# Reading side-chain replacements in an antibody Fv against ribosomal protein uL24

Target, bacterial large ribosomal subunit protein uL24: MKKIKIKKDDQVLVIAGKDKGKKGNVIRVITSKNQAVVEGVNISTRHIKARPGVSQTGIVKGESPIHISNLLLVDPETGKSGRAYKKKLEDGSKVRMVKSGRR

Starting Fv: VH: QVQLQQPGAELVKPGASVKLSCKASGYTFTDYFMHWVKQRPGRGLEWIGRIYPGDGNTKYNEKFKSKATLTVDKPSSTAYMQLSSLTSEDSAVYYCARSVYSLGYGLDYWGQGTTVTVSS VL: QAVVTQESALTTSPGETVTLTCRSSTGAVTNGYLANWVQEKPDHLFTGLIGGTSKRVPGVPARFSGSLIGNKAALTITGAQTEDEAIYFCALLYDGLWVFGGGTKLTVL

A model of the two together, with the target as the first chain:
């Protein structure tokens, strides 16, 4: 089965790049680019010049998108990260679970 | 049909220990967390801890760490909670409840509760 | 220590829509808290209603729905029934630890 998509409010672990090892909550997902914006991850600084109609100017920091291939899903009950899979429950419903051989 | 069966009552003396049981049926016991919850009148619900029967992993509310011990017996699909050094503060109804091992769901099935009475 | 707060009591009538709320002392409740709603009926009968903020437990009537409203988790009963008279607990997950609210007594007159 293909990798289960990351959703808003999931906790994720960054596994590559400058933020490797950080955990954060997903603020939003950009499905068209397979990217997510994660709280406290990939912070970049922008300088926004004053112009008519612009309400926010100056130095602004914010989370930039990160590709979902750099993220693992974190199980909120155990704190462990891993690949997500869907498990079919005895009543036929499906839930996302985190497969962790590290338990 | 998922069922969690608990004995209805336990009468015990102060200072003793008691081992409460929760027999699960109707599902794969090792695939779900088992939680224990304390209820006293006027004090709501207190989460005691949980065990994952698949590997025996436990997590406890710090308040209960020296009071409660969670174990399982896989062949009988039974979860246990031992309460030690009982005092009147331990008189309560104790529930087992399950949750799925993973994300996005809750305490879906509950036992009927065991009423523990600690009296001199 | 996180405190989860619910209305102590609410009164509604059959057929009305009522919303119960669940607030965290630590800030806004997000989907990551995995808000749970559990119903207690007389003689310690506990039934899970909602998990993961909005996922209805199979077999729970469709009139029960879970959501986030403002900074709180919410349980909405659309078209309340007399059998919905019960105590409703919410629970929030904090770093692997579940914390229950004090419960809301819902009266249906």
């Amino acid at each position: 089965m293909k990798k289960i998509k990351i959703k808003k409010d999931d906790q994720v672990l960054v596994i590559a790049g400058k933020d490797k090892g950080k955990k954060g909550n997903v603020i939003r997902v950009i499905t068209s680019k397979n990217q997510a914006v994660v709280e406290g991850v990939n912070i970049s600084t922008r300088h926004i010049k004053a112009r008519p109609g612009v309400s926010q100017t100056g130095i602004v920091k914010g989370e930039s998108p990160i590709h979902i291939s750099n993220l693992l899903l974190v199980d909120p009950e155990t704190g462990k990260s891993g690949r997500a899979y869907k498990k079919k429950l005895e009543d036929g419903s499906k839930v996302r679970m985190v497969k962790s051989g590290r338990r | 049909q998922v069922q969690l069966q608990q004995p209805g009552a336990e009468l015990v003396k102060p200072g003793a220990s008691v081992k409460l049981s929760c027999k699960a049926s109707g599902y794969t016991f090792t695939d779900y967390f088992m939680h224990w919850v304390k209820q006293r009148p006027g004090r709501g619900l207190e989460w005691i801890g949980r065990i994952y029967p698949g590997d025996g992993n436990t997590k406890y509310n710090e308040k209960f760490k020296s009071k409660a011990t969670l174990t399982v017996d896989k062949p009988s699909s039974t979860a246990y909670m031992q309460l030690s050094s009982l005092t009147s503060e331990d008189s309560a109804v104790y529930y087992c409840a399950r949750s799925v091992y993973s994300l996005g769901y809750g305490l879906d099935y509950w036992g009927q509760g065991t009423t523990v009475t600690v009296s001199s | 220590q996180a405190v989860v707060t619910q209305e102590s009591a609410l009164t509604t009538s059959p057929g009305e829509t009522v919303t119960l709320t669940c607030r965290s002392s630590t800030g806004a409740v997000t989907n990551g808290y995995l808000a749970n709603w559990v119903q207690e009926k007389p003689d310690h009968l506990f039934t899970g209603l909602i998990g993961g903020t909005s996922k209805r437990v199979p077999g729970v009537p469709a009139r029960f729905s879970g959501s986030l409203i403002g900074n709180k988790a919410a349980l909405t009963i659309t078209g309340a029934q007399t059998e919905d008279e019960a105590i409703y607990f919410c629970a929030l997950l904090y770093d692997g630890l579940w914390v229950f609210g004090g419960g809301t007594k819902l009266t249906v007159l």

The site takes in strand residues D9, D10, L73, D75, G79, K87, L89 and S93 through V98, plus loop residues K8, P76 through T78, E90, D91, R102 and R103. Every structure and outcome here is computed, and nothing has been measured.

Binder residues carry HC or LC for heavy or light chain, and unprefixed residues belong to the target. Numbering is sequential along each chain. Each variant is built on and compared with the reference, the best design so far. At first that is the starting Fv, which has no reliably modelled pose.

## HC Y101→N

This CDR-H3 replacement ranks better and becomes the reference. The smaller, polar HC N101 rests against M97. Asparagine may be easier to accommodate than a tyrosine ring, but the starting pose is too uncertain for a comparison of contacts.

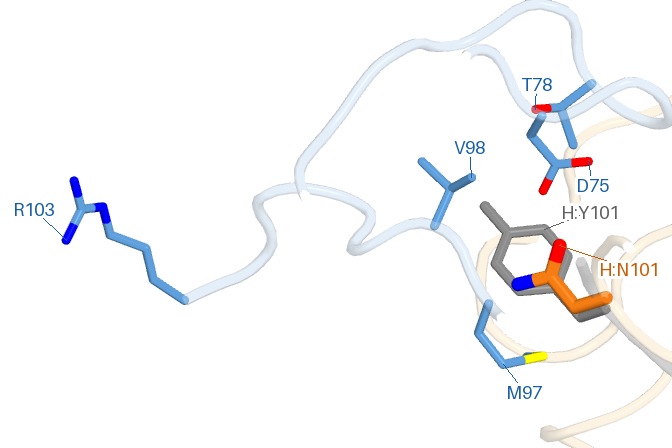
HC Y101→N near D75, T78 and M97, with the old side chain in gray, the new one in orange and target residues in blue. The close-ups each come from a single predicted structure, whose polar contacts are dashed; the description keeps to bonds found in a majority of the models.

## HC S99→R and HC V100→L

Together these CDR-H3 replacements are predicted to improve binding, and both are kept. HC S99 only grazes E77, whereas arginine has the reach and charge to form a salt bridge with it. HC L100 trades the valine's faint contacts for packing against K87 and M97.

Elsewhere, HC H35 gains a hydrogen bond to E77 and LC K55 one to S93, while HC D31 and HC Y32 lose contacts with K87, L89 and E90. Both replacements make chemical sense, but their contributions cannot be separated.

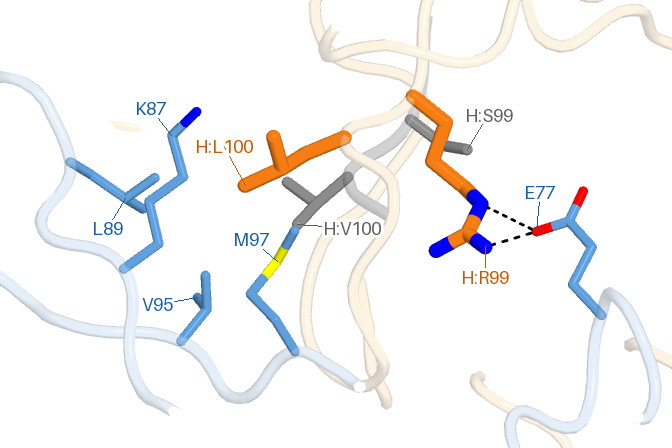
HC S99→R and HC V100→L with E77, K87, L89, V95 and M97.

## HC S102→N

Predicted binding is much weaker, so the serine stays. It fits against V95 and M97, while asparagine moves to target R96 and hydrogen-bonds to its backbone. Next door, HC L103 loses both its packing and its backbone-to-backbone hydrogen bond with that residue. The larger side chain probably disturbs how CDR-H3 lies along the strand.

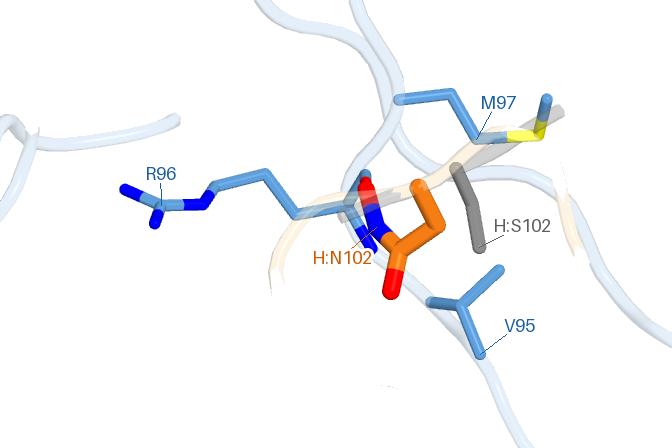
HC S102→N beside target V95, R96 and M97.

## HC Y105→I and LC P58→K

The pair ranks about level with the reference and is not kept. HC I105 covers L89 and V95 as the tyrosine does. In CDR-L2, LC K58 only brushes D91, where proline sits snugly, so the opposite charges yield no salt bridge. A new hydrogen bond from HC N101 to D75 may offset losses that include the bridge from HC D55 to K80.

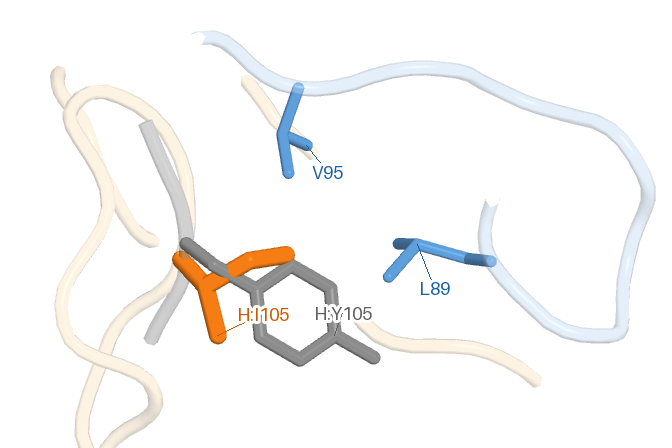
HC Y105→I next to L89 and V95.

## LC G96→R

This CDR-L3 variant ranks better and takes over as the reference. Glycine makes a backbone-to-backbone hydrogen bond with P76. Arginine gives that up and lays its long side chain against E77 and T78, while LC P58 picks up L89. No salt bridge appears, so covering more of the target loop is the likelier benefit.

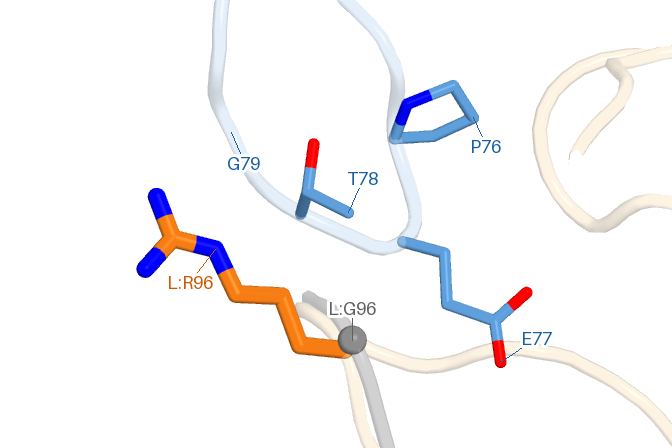
LC G96→R alongside P76, E77, T78 and G79.

## LC N31→Y and LC A35→L

These CDR-L1 replacements are predicted to impair binding severely, and both are dropped. LC N31 nestles against D9 and hydrogen-bonds to it through backbone and side chain. With tyrosine, the pose shifts, the residue meets N25 and E39 instead, and HC L100 and HC S102 come off M97. Losing the hold on D9 is a plausible cause. LC position 35 has no stable target contact in either form, though leucine could act indirectly.

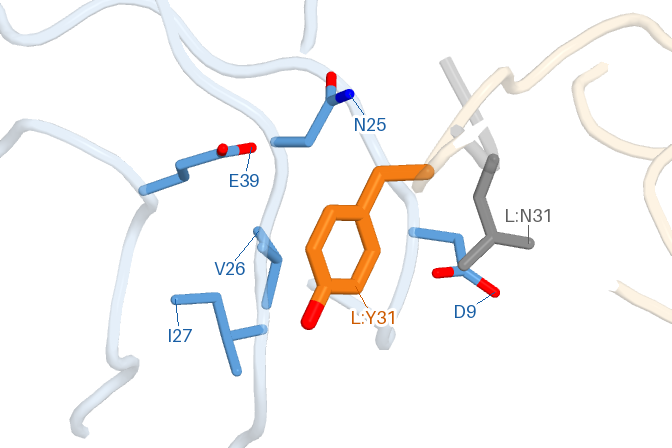
LC N31→Y with D9, N25 and E39, the old binder overlaid on the new pose.

## HC D55→E

Predicted binding is essentially unchanged, and the reference stands. The extra methylene in this CDR-H2 residue turns a marginal contact with K80 into a salt bridge. The bridge may be too exposed to pay for the water and side-chain freedom it costs.

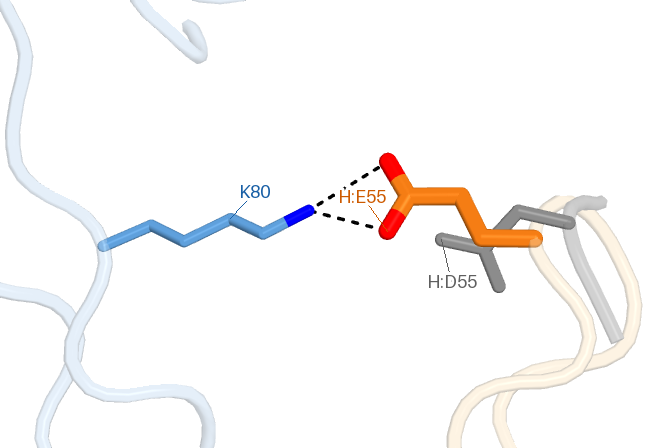
HC D55→E and target K80.

## HC N101→F

Phenylalanine ranks far worse and is discarded. In this reference HC N101 is only lightly in touch with D75 and M97, whereas the ring presses on T78 and M97. Despite that packing and new hydrogen bonds elsewhere, LC K55 loses its bond to S93 and LC P58 leaves E90. The ring may reseat the Fv at the expense of CDR-L2.

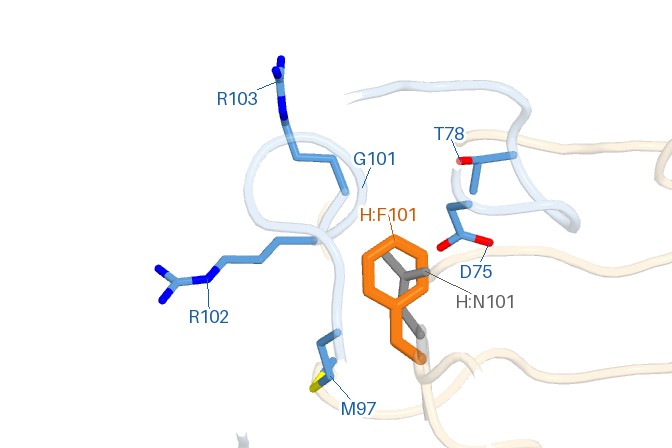
HC N101→F among D75, T78, M97, R102 and R103.

## HC N101→T and LC L34→I

Predicted binding is far weaker with this pair, so neither is kept. Locally, little changes: threonine skims D75 and M97 as asparagine does, and LC I34 in CDR-L1 still meets P76. Farther off, LC T30 loses D9 and LC K55 loses S93 and V95. Both new residues branch at the beta carbon, which could alter loop shape, but either might be responsible.

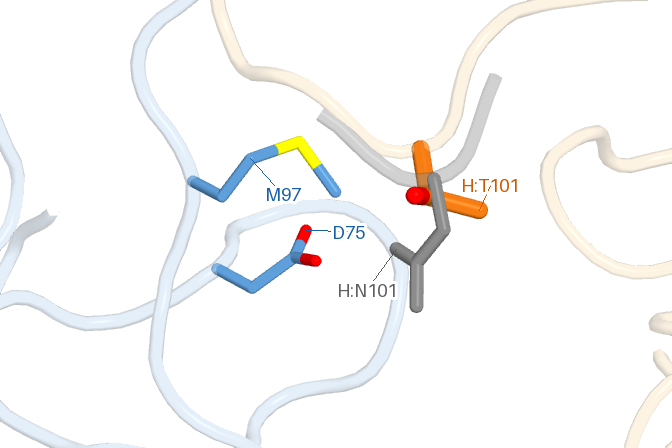
HC N101→T near D75 and M97.

## HC R99→Y

This replacement is predicted to impair binding sharply, and arginine remains. Tyrosine still touches and hydrogen-bonds to E77, but a neutral ring cannot replace the salt bridge. The pose moves, HC F33 and HC H35 lose E77, and HC Y32 and HC R98 engage E90. The charge pair at E77 appears to help seat the Fv.

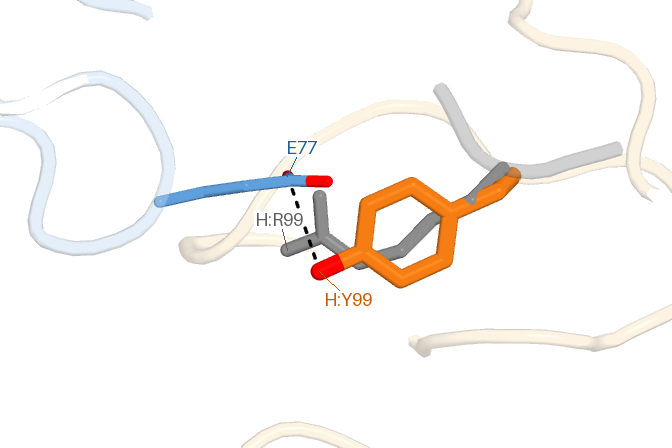
HC R99→Y and target E77.

## HC F33→N and HC Y105→S

The variant ranks better, and both replacements enter the reference. In CDR-H1, the HC F33 ring lies against E77 and T78, while asparagine hydrogen-bonds to E77, a natural match for a carboxylate. HC H35 loses its own bond to E77.

HC S105 gives up the tyrosine's packing on L89 and just grazes V95, and HC N101 gains a hydrogen bond to D75. Removing the rings may let polar groups settle closer, though the gain cannot be assigned to either replacement.

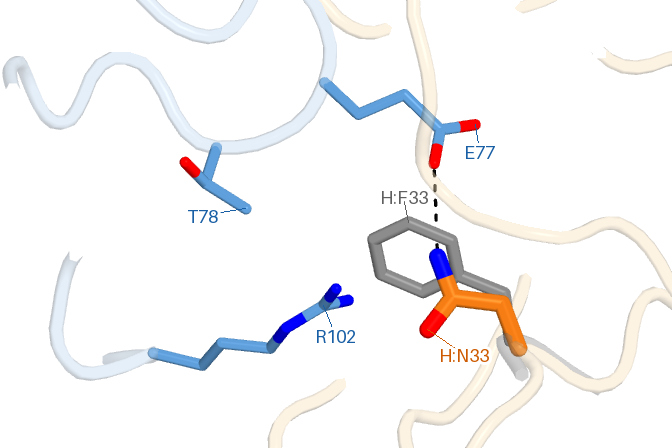
HC F33→N with E77, T78 and R102.

## HC Y52→F and HC L103→Q

This combination ranks much worse and is set aside. HC position 52, in CDR-H2, makes no lasting target contact with either ring. HC L103 fits against L73, P76 and target R96, and pairs backbones with the last of these. Glutamine keeps P76 and hydrogen-bonds to target R96, but loses L73 and the backbone pairing. LC T30 and LC K55 also lose contacts. A polar group in this greasy spot is the likelier culprit, although it is not tested alone.

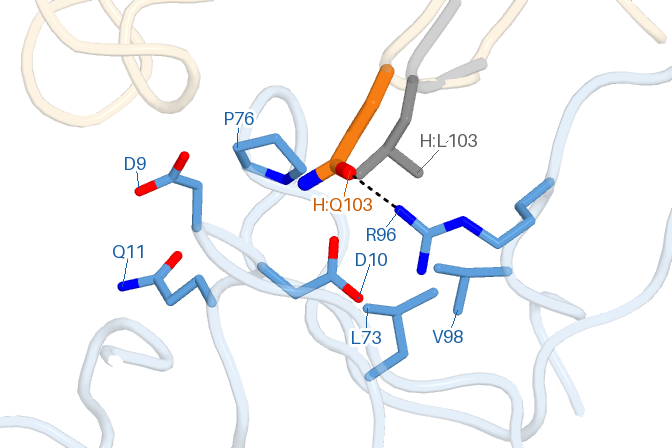
HC L103→Q with L73, P76, target R96 and nearby residues.

## HC N57→Y

The ranking hardly moves, and the reference stays. Asparagine at this CDR-H2 position has no consistent target contact, while tyrosine reaches R103. HC R50 also meets E77, but HC N33 loses its hydrogen bond there, so gains and losses may cancel.

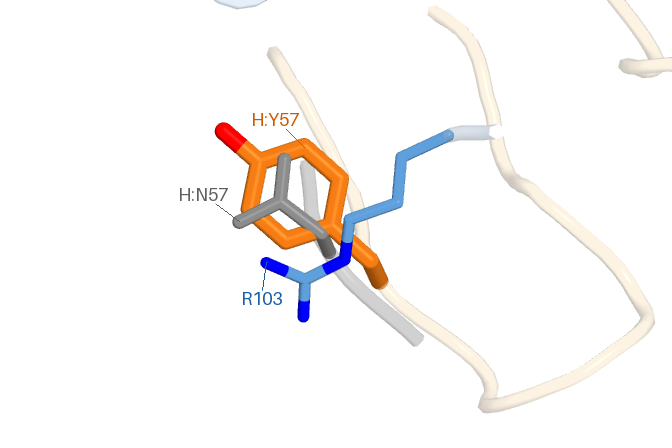
HC N57→Y beside target R103.

## LC N31→R

Predicted binding is much weaker, and asparagine is retained. Arginine looks like a good partner for D9, yet it only leans on it, with no salt bridge and none of asparagine's hydrogen bonds. As with tyrosine here, a larger side chain seems unable to reproduce the close polar fit.

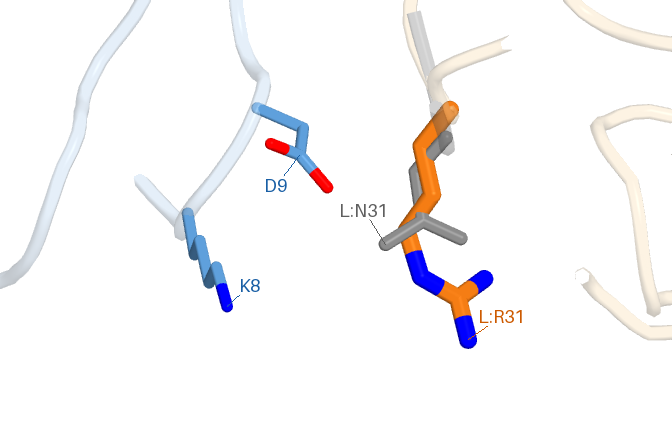
LC N31→R near K8 and D9.

## HC N101→Y and LC R96→G

Restoring these starting residues ranks far worse, so the reference is unchanged. HC Y101 contacts M97 and R102 and hydrogen-bonds to the backbone of R103, but the bond to D75 is gone. LC G96 only skims P76 and E77, giving up the packing against E77 and T78. The result agrees with the earlier single replacements at both positions, without showing how the loss divides.

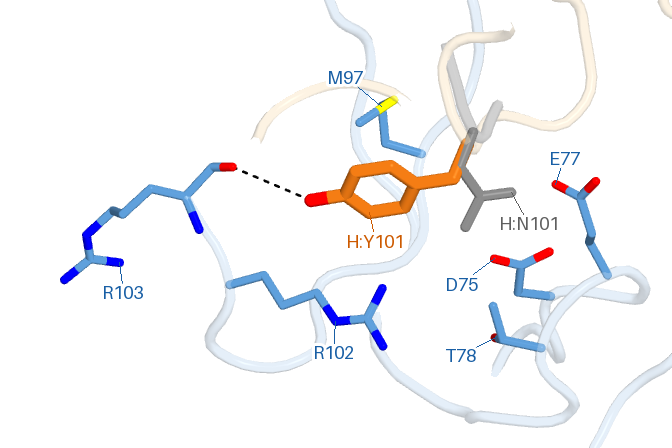
HC N101→Y with D75, M97, R102 and R103.

## HC N33→Y

Tyrosine is predicted to impair binding greatly and is not adopted. Its ring rests on E77 in place of asparagine's hydrogen bond. HC R50 gains a salt bridge to E77, but HC N101 loses its bond to D75, HC L100 leaves M97 and LC T30 leaves D9. Bulk here seems to unsettle the neighboring contacts, which fits the earlier gain when phenylalanine is removed.

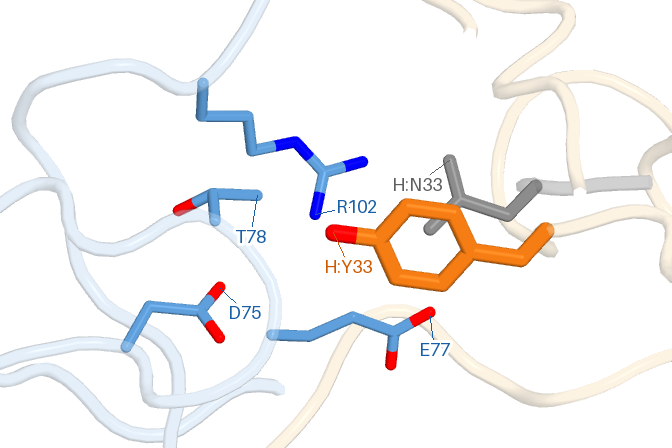
HC N33→Y with D75, E77, T78 and R102.

## HC Y52→L

Predicted binding stays about the same, so tyrosine is kept. Leucine reaches T78, where the ring has no steady contact, and HC H35 regains its hydrogen bond to E77. These added contacts do not explain the flat result, but the position evidently tolerates losing its ring.

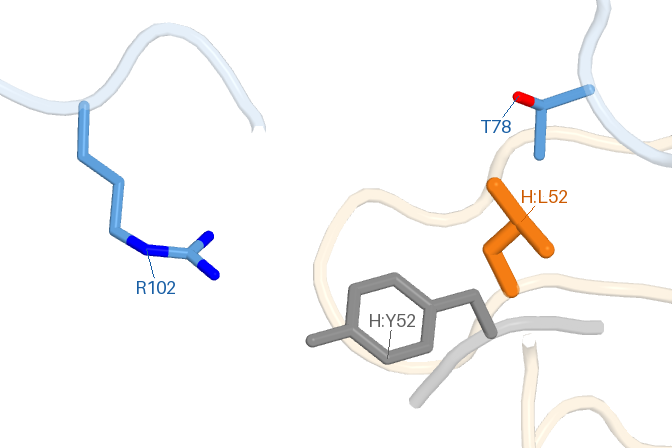
HC Y52→L near T78 and R102.

## LC R96→M

Methionine ranks on a par with arginine, which remains in the reference. Both lie against E77 and T78. Since a neutral side chain serves equally well and glycine does not, length and packing probably matter more here than charge.

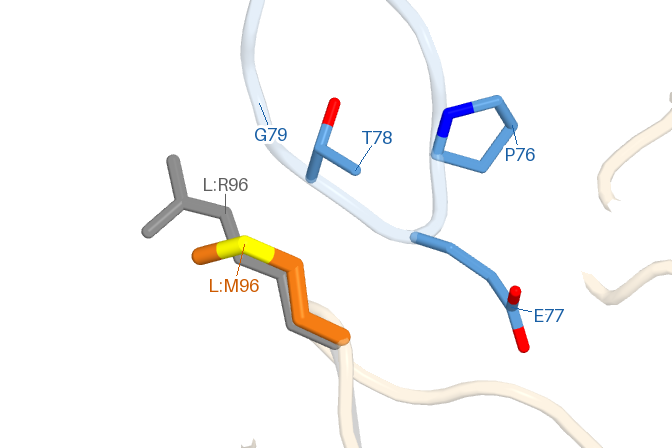
LC R96→M alongside P76, E77, T78 and G79.

## What uL24 wants from a binder

The best design overall is: VH: QVQLQQPGAELVKPGASVKLSCKASGYTFTDYNMHWVKQRPGRGLEWIGRIYPGDGNTKYNEKFKSKATLTVDKPSSTAYMQLSSLTSEDSAVYYCARRLNSLGSGLDYWGQGTTVTVSS VL: QAVVTQESALTTSPGETVTLTCRSSTGAVTNGYLANWVQEKPDHLFTGLIGGTSKRVPGVPARFSGSLIGNKAALTITGAQTEDEAIYFCALLYDRLWVFGGGTKLTVL

It carries HC F33→N, HC S99→R, HC V100→L, HC Y101→N, HC Y105→S and LC G96→R. It ranks far better than the starting Fv, and its interface is modelled with confidence.

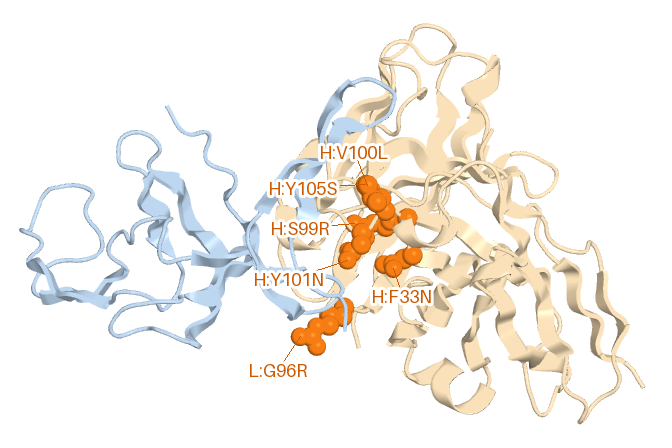
The final complex, with the target in pale blue, the binder in pale orange and side chains that differ from the start as orange spheres.

The predictions favor well-fitted polar partners for the target's acidic residues. E77 is the hub, taking a salt bridge from HC R99 and hydrogen bonds from HC N33 and LC W98. D75 pairs with HC N101 and D9 with LC N31, and both positions do best with asparagine among the residues tried.

Around these, the models favor close packing. HC L100 lies against K87 and M97, the small HC S102 fits at V95 and M97, and HC L103 covers L73 and P76 while pairing backbones with target R96. LC L34 and LC L93 also meet P76, and LC position 96 suits a long side chain, charged or neutral, across E77 and T78. In CDR-L2, LC K55 holds S93 and V95, and LC P58 rests on L89 through D91.

The predictions argue against aromatic rings at HC 33, 99 and 101, larger residues at LC 31 and HC 102 and, less certainly, a polar residue at HC 103. Extra CDR-H2 contacts with T78, K80 or R103 bring no predicted gain. A new contact is best judged by what it displaces, particularly at D9, E77 and the strand from S93 to M97.